# Edits to a minibinder against the Orenia PrcB-like protein

The target is the protease stability complex PrcB-like protein from Orenia.

Target sequence: MKSKITLMLLLFLLLTGCNQNLLQEGELLYKNTEDLKGEWQESNYPEDSRFVLIDDKNLDQFQEELRGVKGLRLDDQLAIYITLGERPSGGYGIQIKQVRKKDNKLLVVVKAVGPEPTDVVTQIITYPYDIVKLPLEELGKIKKVIFISEKGNKLREKNL

Starting minibinder: NLRKSPDNPFVERPTGFRLSPEQADALVREARELGINDPNLDDFFHGGISDAELRAFFALRDARRAAQ

Computed backbone of the complex, before any changes:
Amino acid sequence: MKSKITLMLLLFLLLTGCNQNLLQEGELLYKNTEDLKGEWQESNYPEDSRFVLIDDKNLDQFQEELRGVKGLRLDDQLAIYITLGERPSGGYGIQIKQVRKKDNKLLVVVKAVGPEPTDVVTQIITYPYDIVKLPLEELGKIKKVIFISEKGNKLREKNL
Amino acid sequence: NLRKSPDNPFVERPTGFRLSPEQADALVREARELGINDPNLDDFFHGGISDAELRAFFALRDARRAAQ
Repeated sequence: MKSKITLMLLLFLLLTGCNQNLLQEGELLYKNTEDLKGEWQESNYPEDSRFVLIDDKNLDQFQEELRGVKGLRLDDQLAIYITLGERPSGGYGIQIKQVRKKDNKLLVVVKAVGPEPTDVVTQIITYPYDIVKLPLEELGKIKKVIFISEKGNKLREKNL
Repeated sequence: NLRKSPDNPFVERPTGFRLSPEQADALVREARELGINDPNLDDFFHGGISDAELRAFFALRDARRAAQ
């Protein structure tokens, strides 16, 4: 009687343990302490949003898109680039909040915001983005990147 | 570590978006036609820009137009 209940409790604990919180894993490499103001529904990431790594091999793909961004050179660096794509107005934003490394994985925490209905926003097309560059020396070999919301939900995953 | 500030005093990086190159070029030309000749004007519109910065520019533009 007690041994069956103990086994069931252990199996239940094992099942709950499989849902690890990715926000707590790994060594912190970058943290943005600035706080975006606004709200975001996790289902609202548009189809033209992109969550990518930029290295020397693919940098040319981004030159036109990012031609005015100062410091987009990758001398022994990896760039993390996130964008909401084309938005109809101001009031949208996206930030890399944290970057953590565990084993051969980068764990990137992302925050997005959009305007509230009562917000007064600039009526101009915008491309909200953020870029963080990390020295390759600090990264070692990276085989996977996982982009994670502030709530701990996986947004994107890519094998490298 | 904190996110590094831009090297352009017109550019704020806590939140940001870019404009299309064509929109940014158009705003630079408009600013210059109104007599706004800051040497950092190109970087202001082509680098990351915030809502507050863009609104500040439109307020300045409107003030210059009213003075003409």

All structures and effects on binding are a model's predictions, presumably reasonable but not measured.

## Arg3Gln + Asp25Glu

Arg3Gln + Asp25Glu is predicted to be neutral for binding, so the starting design remains the reference, the best design so far. Binder loop residue Arg3 rests against target Tyr30 and forms a salt bridge with target Asp130. Glutamine keeps neither contact, although binder Val11 now meets Tyr30, which may compensate. Position 25, in helix 1, has no stable target contact with either acid.

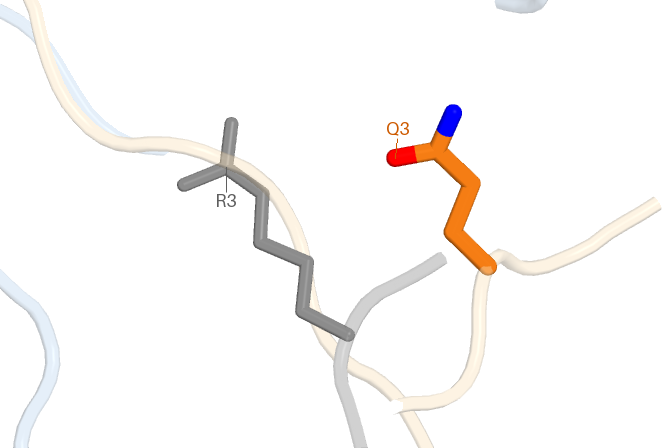
Arg3Gln, with the old side chain in gray laid onto the new pose and the new one in orange; target residues, blue in other close-ups, are too distant to draw. These views use one predicted model apiece and draw its polar contacts as dashes; some don't hold up in repeat predictions, and the text doesn't count them.

## Leu19Arg + Pro21Met

In the Leu19Arg + Pro21Met variant, the predicted interaction is greatly weakened, and both edits are dropped. In the reference, loop residue Leu19 lies against target Ile124, and Pro21 of helix 1 against target Arg67. The variant cannot be placed reliably on the target, so its contacts are unknown. A charge beside the nonpolar Ile124 may be unfavorable, but either edit could be responsible.

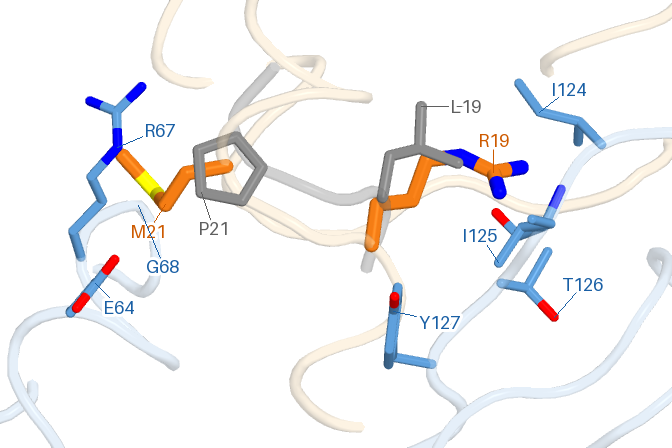
Leu19Arg + Pro21Met laid onto the earlier pose, with target residues including Arg67, Ile124 and Tyr127.

## Pro14Asp + Leu27Tyr

Pro14Asp + Leu27Tyr yields a binder modelled as tighter than the reference, and both edits are kept. In the binder's strand, Pro14 only grazes target Glu34. The pose shifts, and Asp14 contacts target Val69, hydrogen-bonds to target Tyr129 and pairs its backbone with target Ile131. Binder Glu12 gains a backbone bond to target Lys133, and binder Val11 meets target Tyr30 and Leu134, while binder Leu54 leaves target Thr122.

Proline lacks an amide hydrogen, so replacing it plausibly extends the strand pairing. Position 27, in helix 1, only brushes target Ile124 before and after, though a contribution from it cannot be excluded.

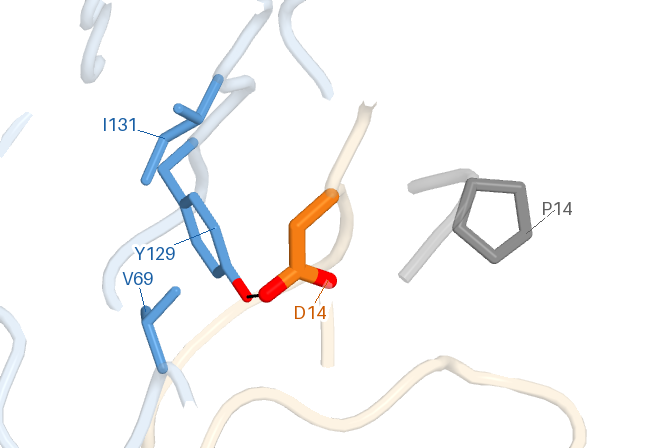
Pro14Asp, with the old binder laid onto the new pose beside target Val69, Tyr129 and Ile131.

## Gly47Ser

With Gly47Ser in place, predicted binding is about the same, and the reference stands. This binder loop glycine lightly touches target Gly68, and serine adds only a marginal contact with target Tyr129. A small side chain appears to fit without contributing.

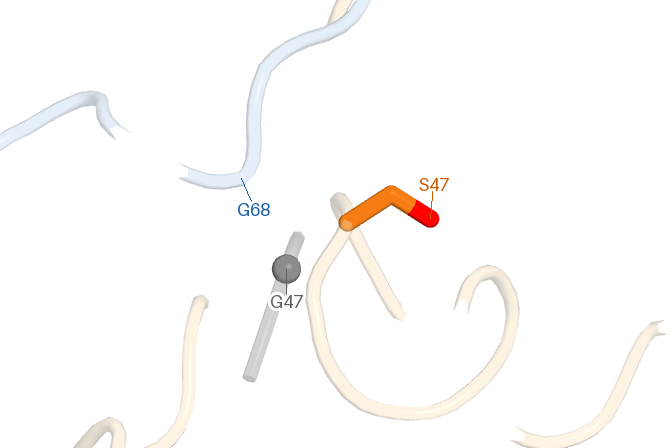
Gly47Ser beside target Gly68.

## Val11Met + Leu19Lys

Val11Met + Leu19Lys is a predicted loss for binding and is not kept. Binder loop residue Met11 retains valine's contacts with target Tyr30 and Leu134 and also reaches Pro135. Binder Leu19 now only skims target Ile124, Ile125 and Tyr127, whereas lysine lies against Ile124. The added contact may be outweighed by a charge near nonpolar surface, as suspected for arginine here, but the two edits are not separated.

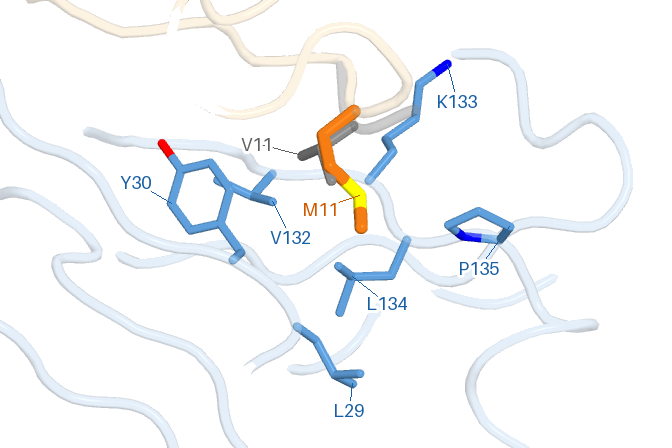
Val11Met among target residues including Tyr30, Leu134 and Pro135.

## Phe10Gly

In the Phe10Gly variant, the computed interaction is strengthened, making this the new reference. Binder loop residue Phe10 has only glancing contact with target Lys133 and Pro135, and glycine just brushes Pro135. Elsewhere, binder Asn8 settles against target Tyr30 and hydrogen-bonds to the backbone of target Lys31, and binder Asn1 bonds to that of target Lys70. Binder Arg18 loses its salt bridge with target Glu65. Glycine's flexibility may let the N-terminal loop follow the target surface more closely.

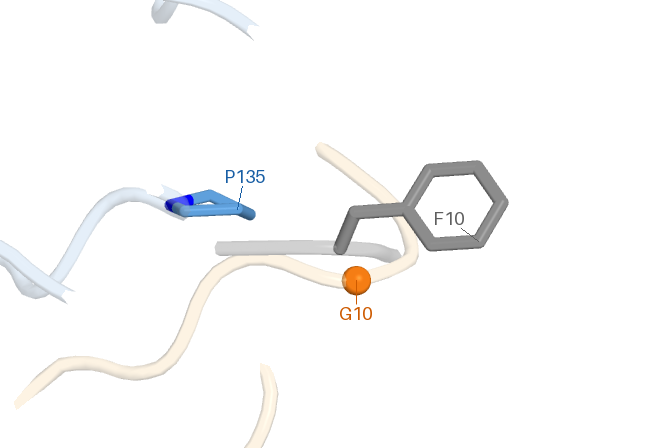
Phe10Gly beside target Pro135.

## Ser20Pro

Ser20Pro gives a binder expected to be about as tight as the reference, which is retained. Binder loop residue Ser20 scarcely reaches target Tyr127, while proline sits against both Tyr127 and Ile125. Its nonpolar ring suits these side chains, but the extra contact brings no clear predicted gain.

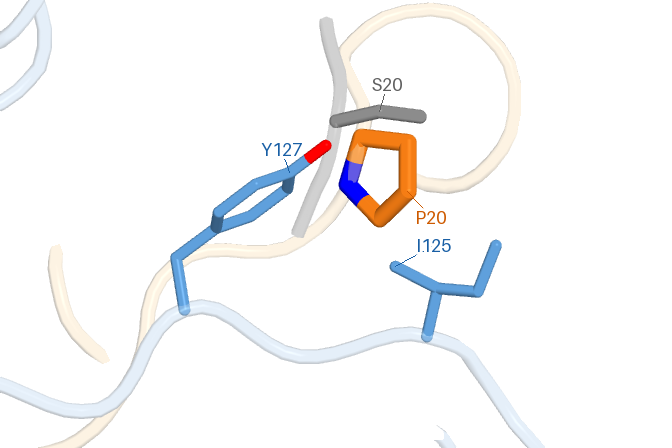
Ser20Pro with target Ile125 and Tyr127.

## Gly16Gln + Arg18Ile

With Gly16Gln + Arg18Ile in place, predicted binding is far weaker, and the pair is discarded. These binder strand positions keep their backbone bonds to target Tyr129 and Tyr127, respectively, and Gln16 adds packing against Tyr129. Ile18 loses arginine's hydrogen bond to the backbone of target Glu65 and trades target Leu66 for Val69. The pose shifts: binder Arg13 and Thr15 gain contacts, but the N-terminus releases target Lys70 and Lys133. Crowding at position 16 or loss of the arginine could explain the result.

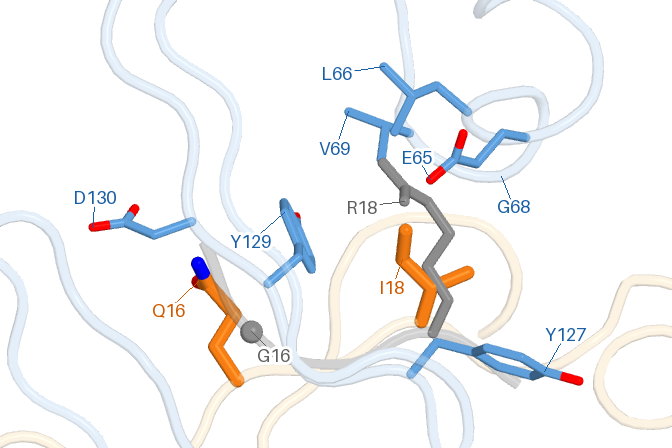
Gly16Gln + Arg18Ile with target residues including Glu65, Val69, Tyr127 and Tyr129.

## Pro21Trp

Pro21Trp counts as neutral for predicted binding and is not adopted. At this position in binder helix 1, proline and tryptophan both lean on target Arg67. The much larger ring finds no additional steady partner, which may be why little changes.

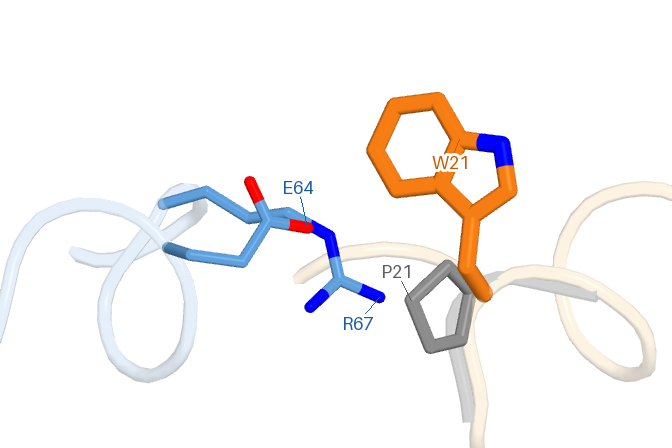
Pro21Trp with target Glu64 and Arg67.

## Gly47Met + Gly48Ser

In the Gly47Met + Gly48Ser variant, the modelled interaction is greatly weakened, so the reference stays. The two binder loop glycines graze target Gly68 and Tyr129, respectively. Met47 instead rests on target Lys70, and Ser48 makes fuller contact with Tyr129. These contacts do not explain the loss. Since serine is tolerated at 47, the loop may resist greater bulk there or need glycine at 48.

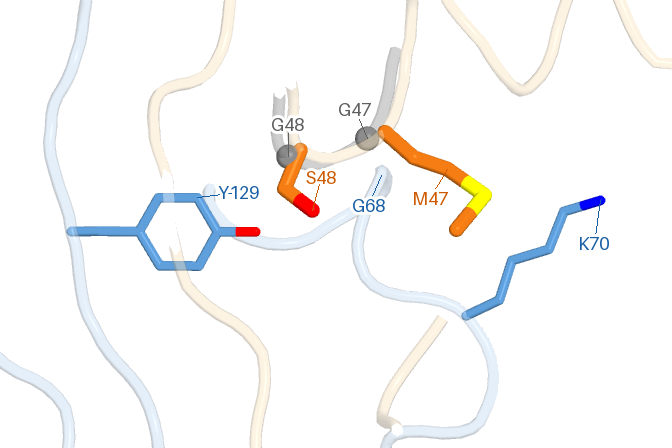
Gly47Met + Gly48Ser with target Gly68, Lys70 and Tyr129.

## Pro21Tyr

Pro21Tyr produces a binder predicted to match the reference, and it is not carried forward. Tyrosine lies against target Arg67 just as proline and tryptophan do. This tolerance suggests that Leu19Arg is the more damaging half of Leu19Arg + Pro21Met, although that pair is modelled on an earlier reference.

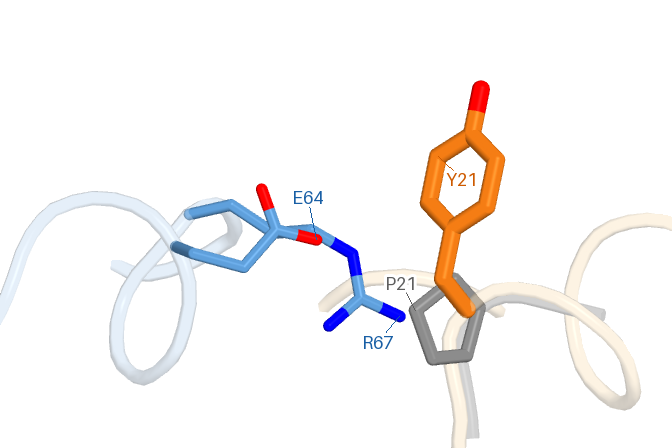
Pro21Tyr with target Glu64 and Arg67.

## Leu2Phe + Ser20Pro

With Leu2Phe + Ser20Pro in place, computed binding is stronger, and the variant becomes the reference. Binder loop residue Leu2 contacts target Gly71, Leu72 and Lys133; phenylalanine keeps these and adds Val69 and Ile131. Binder Pro20 again covers target Ile125 and Tyr127. Binder Glu12 gains a hydrogen bond to target Gln77, while binder Asn1 loses its bond to target Lys70.

Because Ser20Pro alone is neutral on the same reference, the gain probably comes from Phe2, whose ring may fill this largely nonpolar patch more completely.

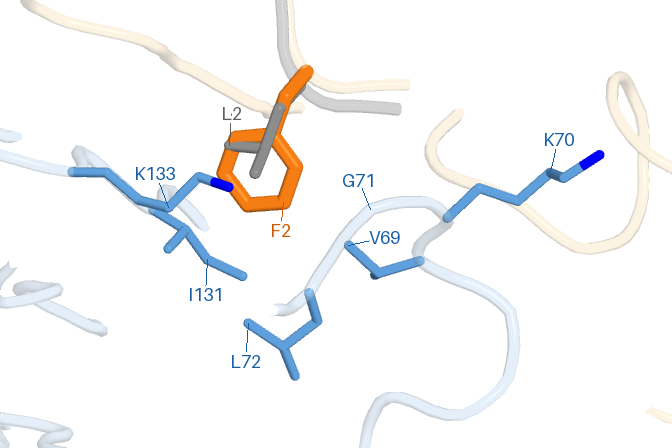
Leu2Phe among target residues including Val69, Leu72, Ile131 and Lys133.

## Leu19Ile + Gln23Ala

Leu19Ile + Gln23Ala is expected to be neutral for binding, leaving the reference unchanged. Binder Ile19 rests on target Ile124, as leucine does in the reference, and Ala23 in helix 1 gives up only a faint contact with that residue. Unlike arginine and lysine, isoleucine keeps position 19 nonpolar, which may explain its acceptance.

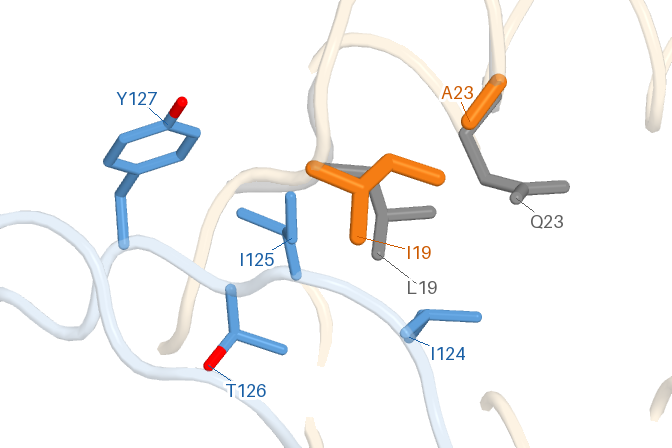
Leu19Ile + Gln23Ala with target Ile124, Ile125, Thr126 and Tyr127.

## Asn8Trp + Val11Glu

In the Asn8Trp + Val11Glu variant, the predicted interaction is weakened, and neither edit is kept. In the binder loop, Trp8 extends asparagine's contact with target Tyr30 to Leu28 and Leu29, and its hydrogen bond moves from the backbone of target Lys31 to that of Leu29. Binder Glu11 still contacts target Tyr30 and Leu134 but sits close to target Glu138. Repulsion between the acids is a plausible cause, although tryptophan may also cost something.

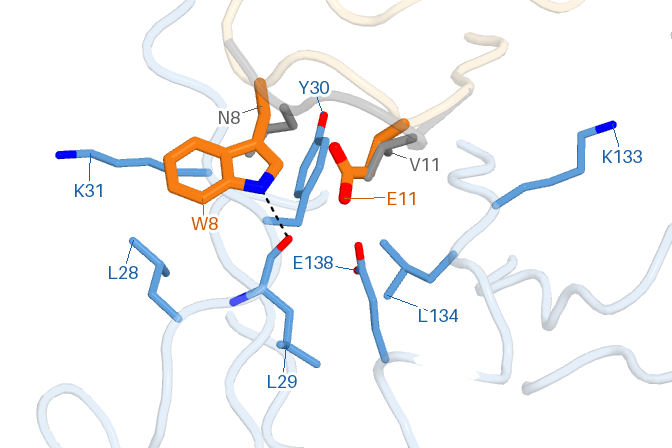
Asn8Trp + Val11Glu with target residues including Leu29, Tyr30, Leu134 and Glu138.

## Gly16Leu

Gly16Leu results in a binder modelled as far looser than the reference, and it is rejected. Leucine keeps the strand's backbone bond to target Tyr129 and adds packing against it, but the pose shifts. Binder residues 12, 13 and 15 find new contacts, while Phe2, Asp7 and Asn8 lose theirs with target Leu72, Thr33 and Tyr30, respectively. Glutamine here also accompanies a shifted pose, suggesting that a bulky side chain cannot fit without displacing the binder.

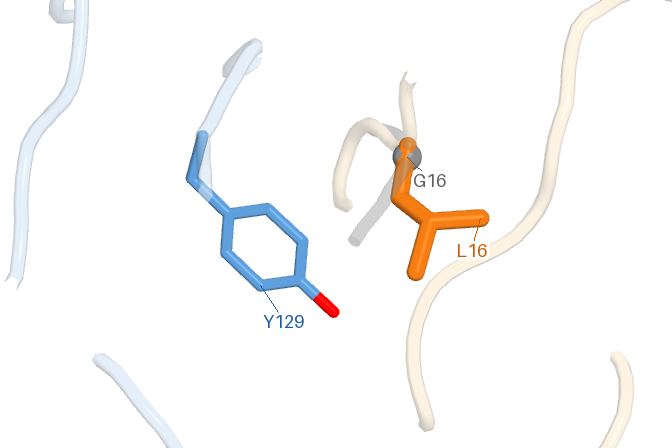
Gly16Leu beside target Tyr129.

## Arg13His + Asp43Glu

With Arg13His + Asp43Glu in place, predicted binding is weaker, and the reference holds. Binder strand residue Arg13 forms salt bridges with target Glu34 and Asp130. The shorter, mostly uncharged histidine loses both, keeping contact with target Val132 and adding Tyr30. The binder's N-terminal loop also exchanges several contacts. In helix 2, Glu43 preserves aspartate's salt bridge with target Lys70, so the lost arginine is the likelier cause, though it is not tested alone.

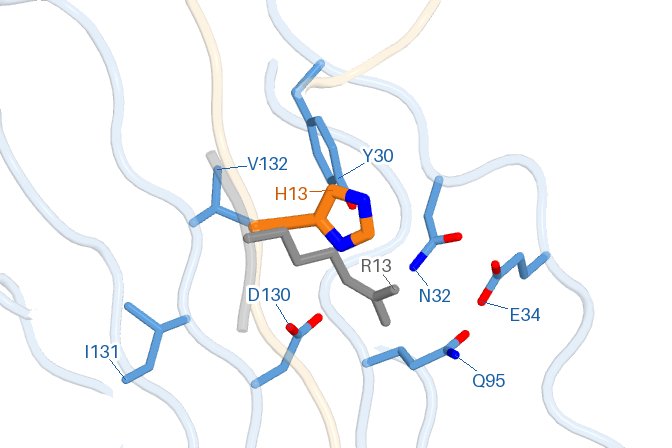
Arg13His with target residues including Tyr30, Glu34, Asp130 and Val132.

## Asp14Met + Thr15Ser

Asp14Met + Thr15Ser is a setback for computed binding and is dropped. Binder Met14 retains the backbone pairing with target Ile131 and contact with Val69 and Tyr129, but lacks aspartate's hydrogen bond to Tyr129. Binder Ser15 still touches target Asp130, yet loses threonine's hydrogen bonds to it and to the Tyr129 backbone. New contacts from binder Phe2, Arg18 and Gly47 apparently do not make up for this polar network.

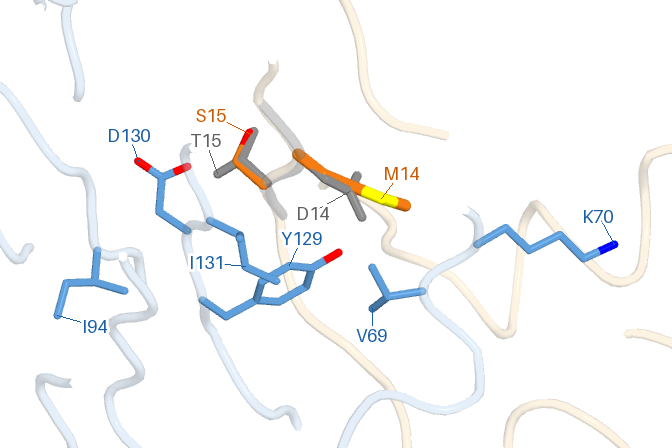
Asp14Met + Thr15Ser with target residues including Val69, Tyr129, Asp130 and Ile131.

## Asn1Gly

In the Asn1Gly variant, the modelled interaction is preserved, and the reference is unchanged. The binder's first residue only brushes target Lys70 as either asparagine or glycine, so there seems to be little to lose.

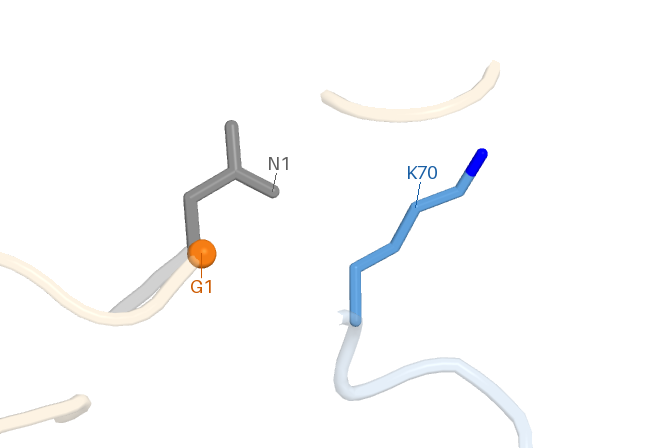
Asn1Gly beside target Lys70.

## Gly47Phe + Leu54Arg

Gly47Phe + Leu54Arg gives a binder predicted to be far looser than the reference, and it is discarded. Binder Phe47 presses against target Gly68 and Lys70, where glycine makes almost no contact. In helix 3, Arg54 replaces leucine's packing against target Thr122 and Ile124 with a hydrogen bond to Thr122. Although binder Gln23 gains contact with Ile124, binder Asp51, Arg55 and Phe58 lose their interactions with target Gly91, Val120 and Thr122, respectively. Helix 3 thus appears to loosen, whether from charge at 54, bulk at 47 or both.

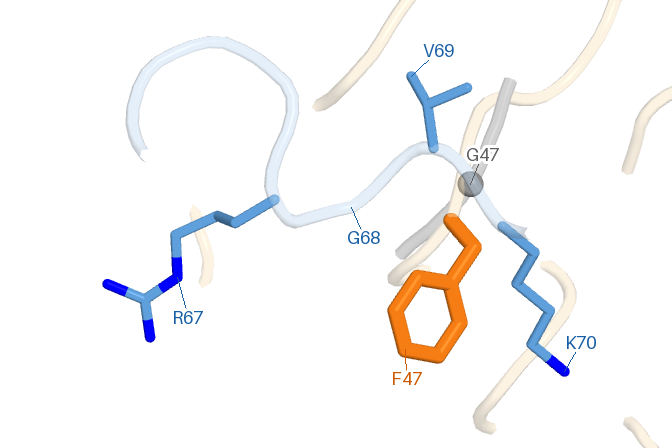
Gly47Phe with target Arg67, Gly68, Val69 and Lys70.

## Leu2Phe + Phe10Gly + Pro14Asp + Ser20Pro + Leu27Tyr

The best design carries these five edits. It is predicted to bind far better than the start, and its interface is modelled with confidence.

Final sequence: NFRKSPDNPGVERDTGFRLPPEQADAYVREARELGINDPNLDDFFHGGISDAELRAFFALRDARRAAQ

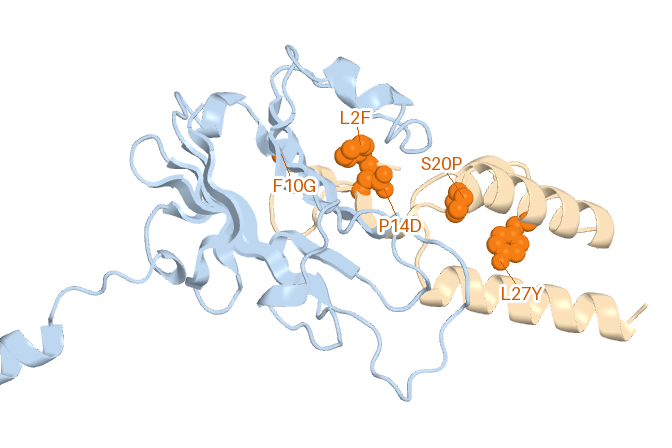
The final complex, with the target pale blue, the binder pale orange and side chains that differ from the start as orange spheres.

The predictions favor a binder whose strand, residues 12 to 18, pairs with target residues Tyr127 to Lys133 without an interrupting proline. Along it, they favor arginine at 13 for target Glu34 and Asp130, hydrogen-bonding aspartate and threonine at 14 and 15, and glycine at 16. Binder Glu12, Phe17 and Arg18 add contacts with target Lys133, Pro128 and Glu65, respectively.

Around the strand, the favored contacts are largely nonpolar: binder Phe2 against target Val69 and Ile131, Val11 against target Tyr30 and Leu134, leucine or isoleucine at 19 against target Ile124, and Leu54 and Phe58 against target Thr122. Glycine suits binder position 10, an acid at 43 pairs with target Lys70, and positions 1 and 21 appear permissive.

The clearest thing to avoid is bulk at binder position 16. Paired edits also argue, less directly, against positive charge at 19 or 54, an acid at 11, and large side chains in the loop at Gly47. Added contact alone is a poor guide, since several variants touch more of the target locally yet are predicted to bind less well.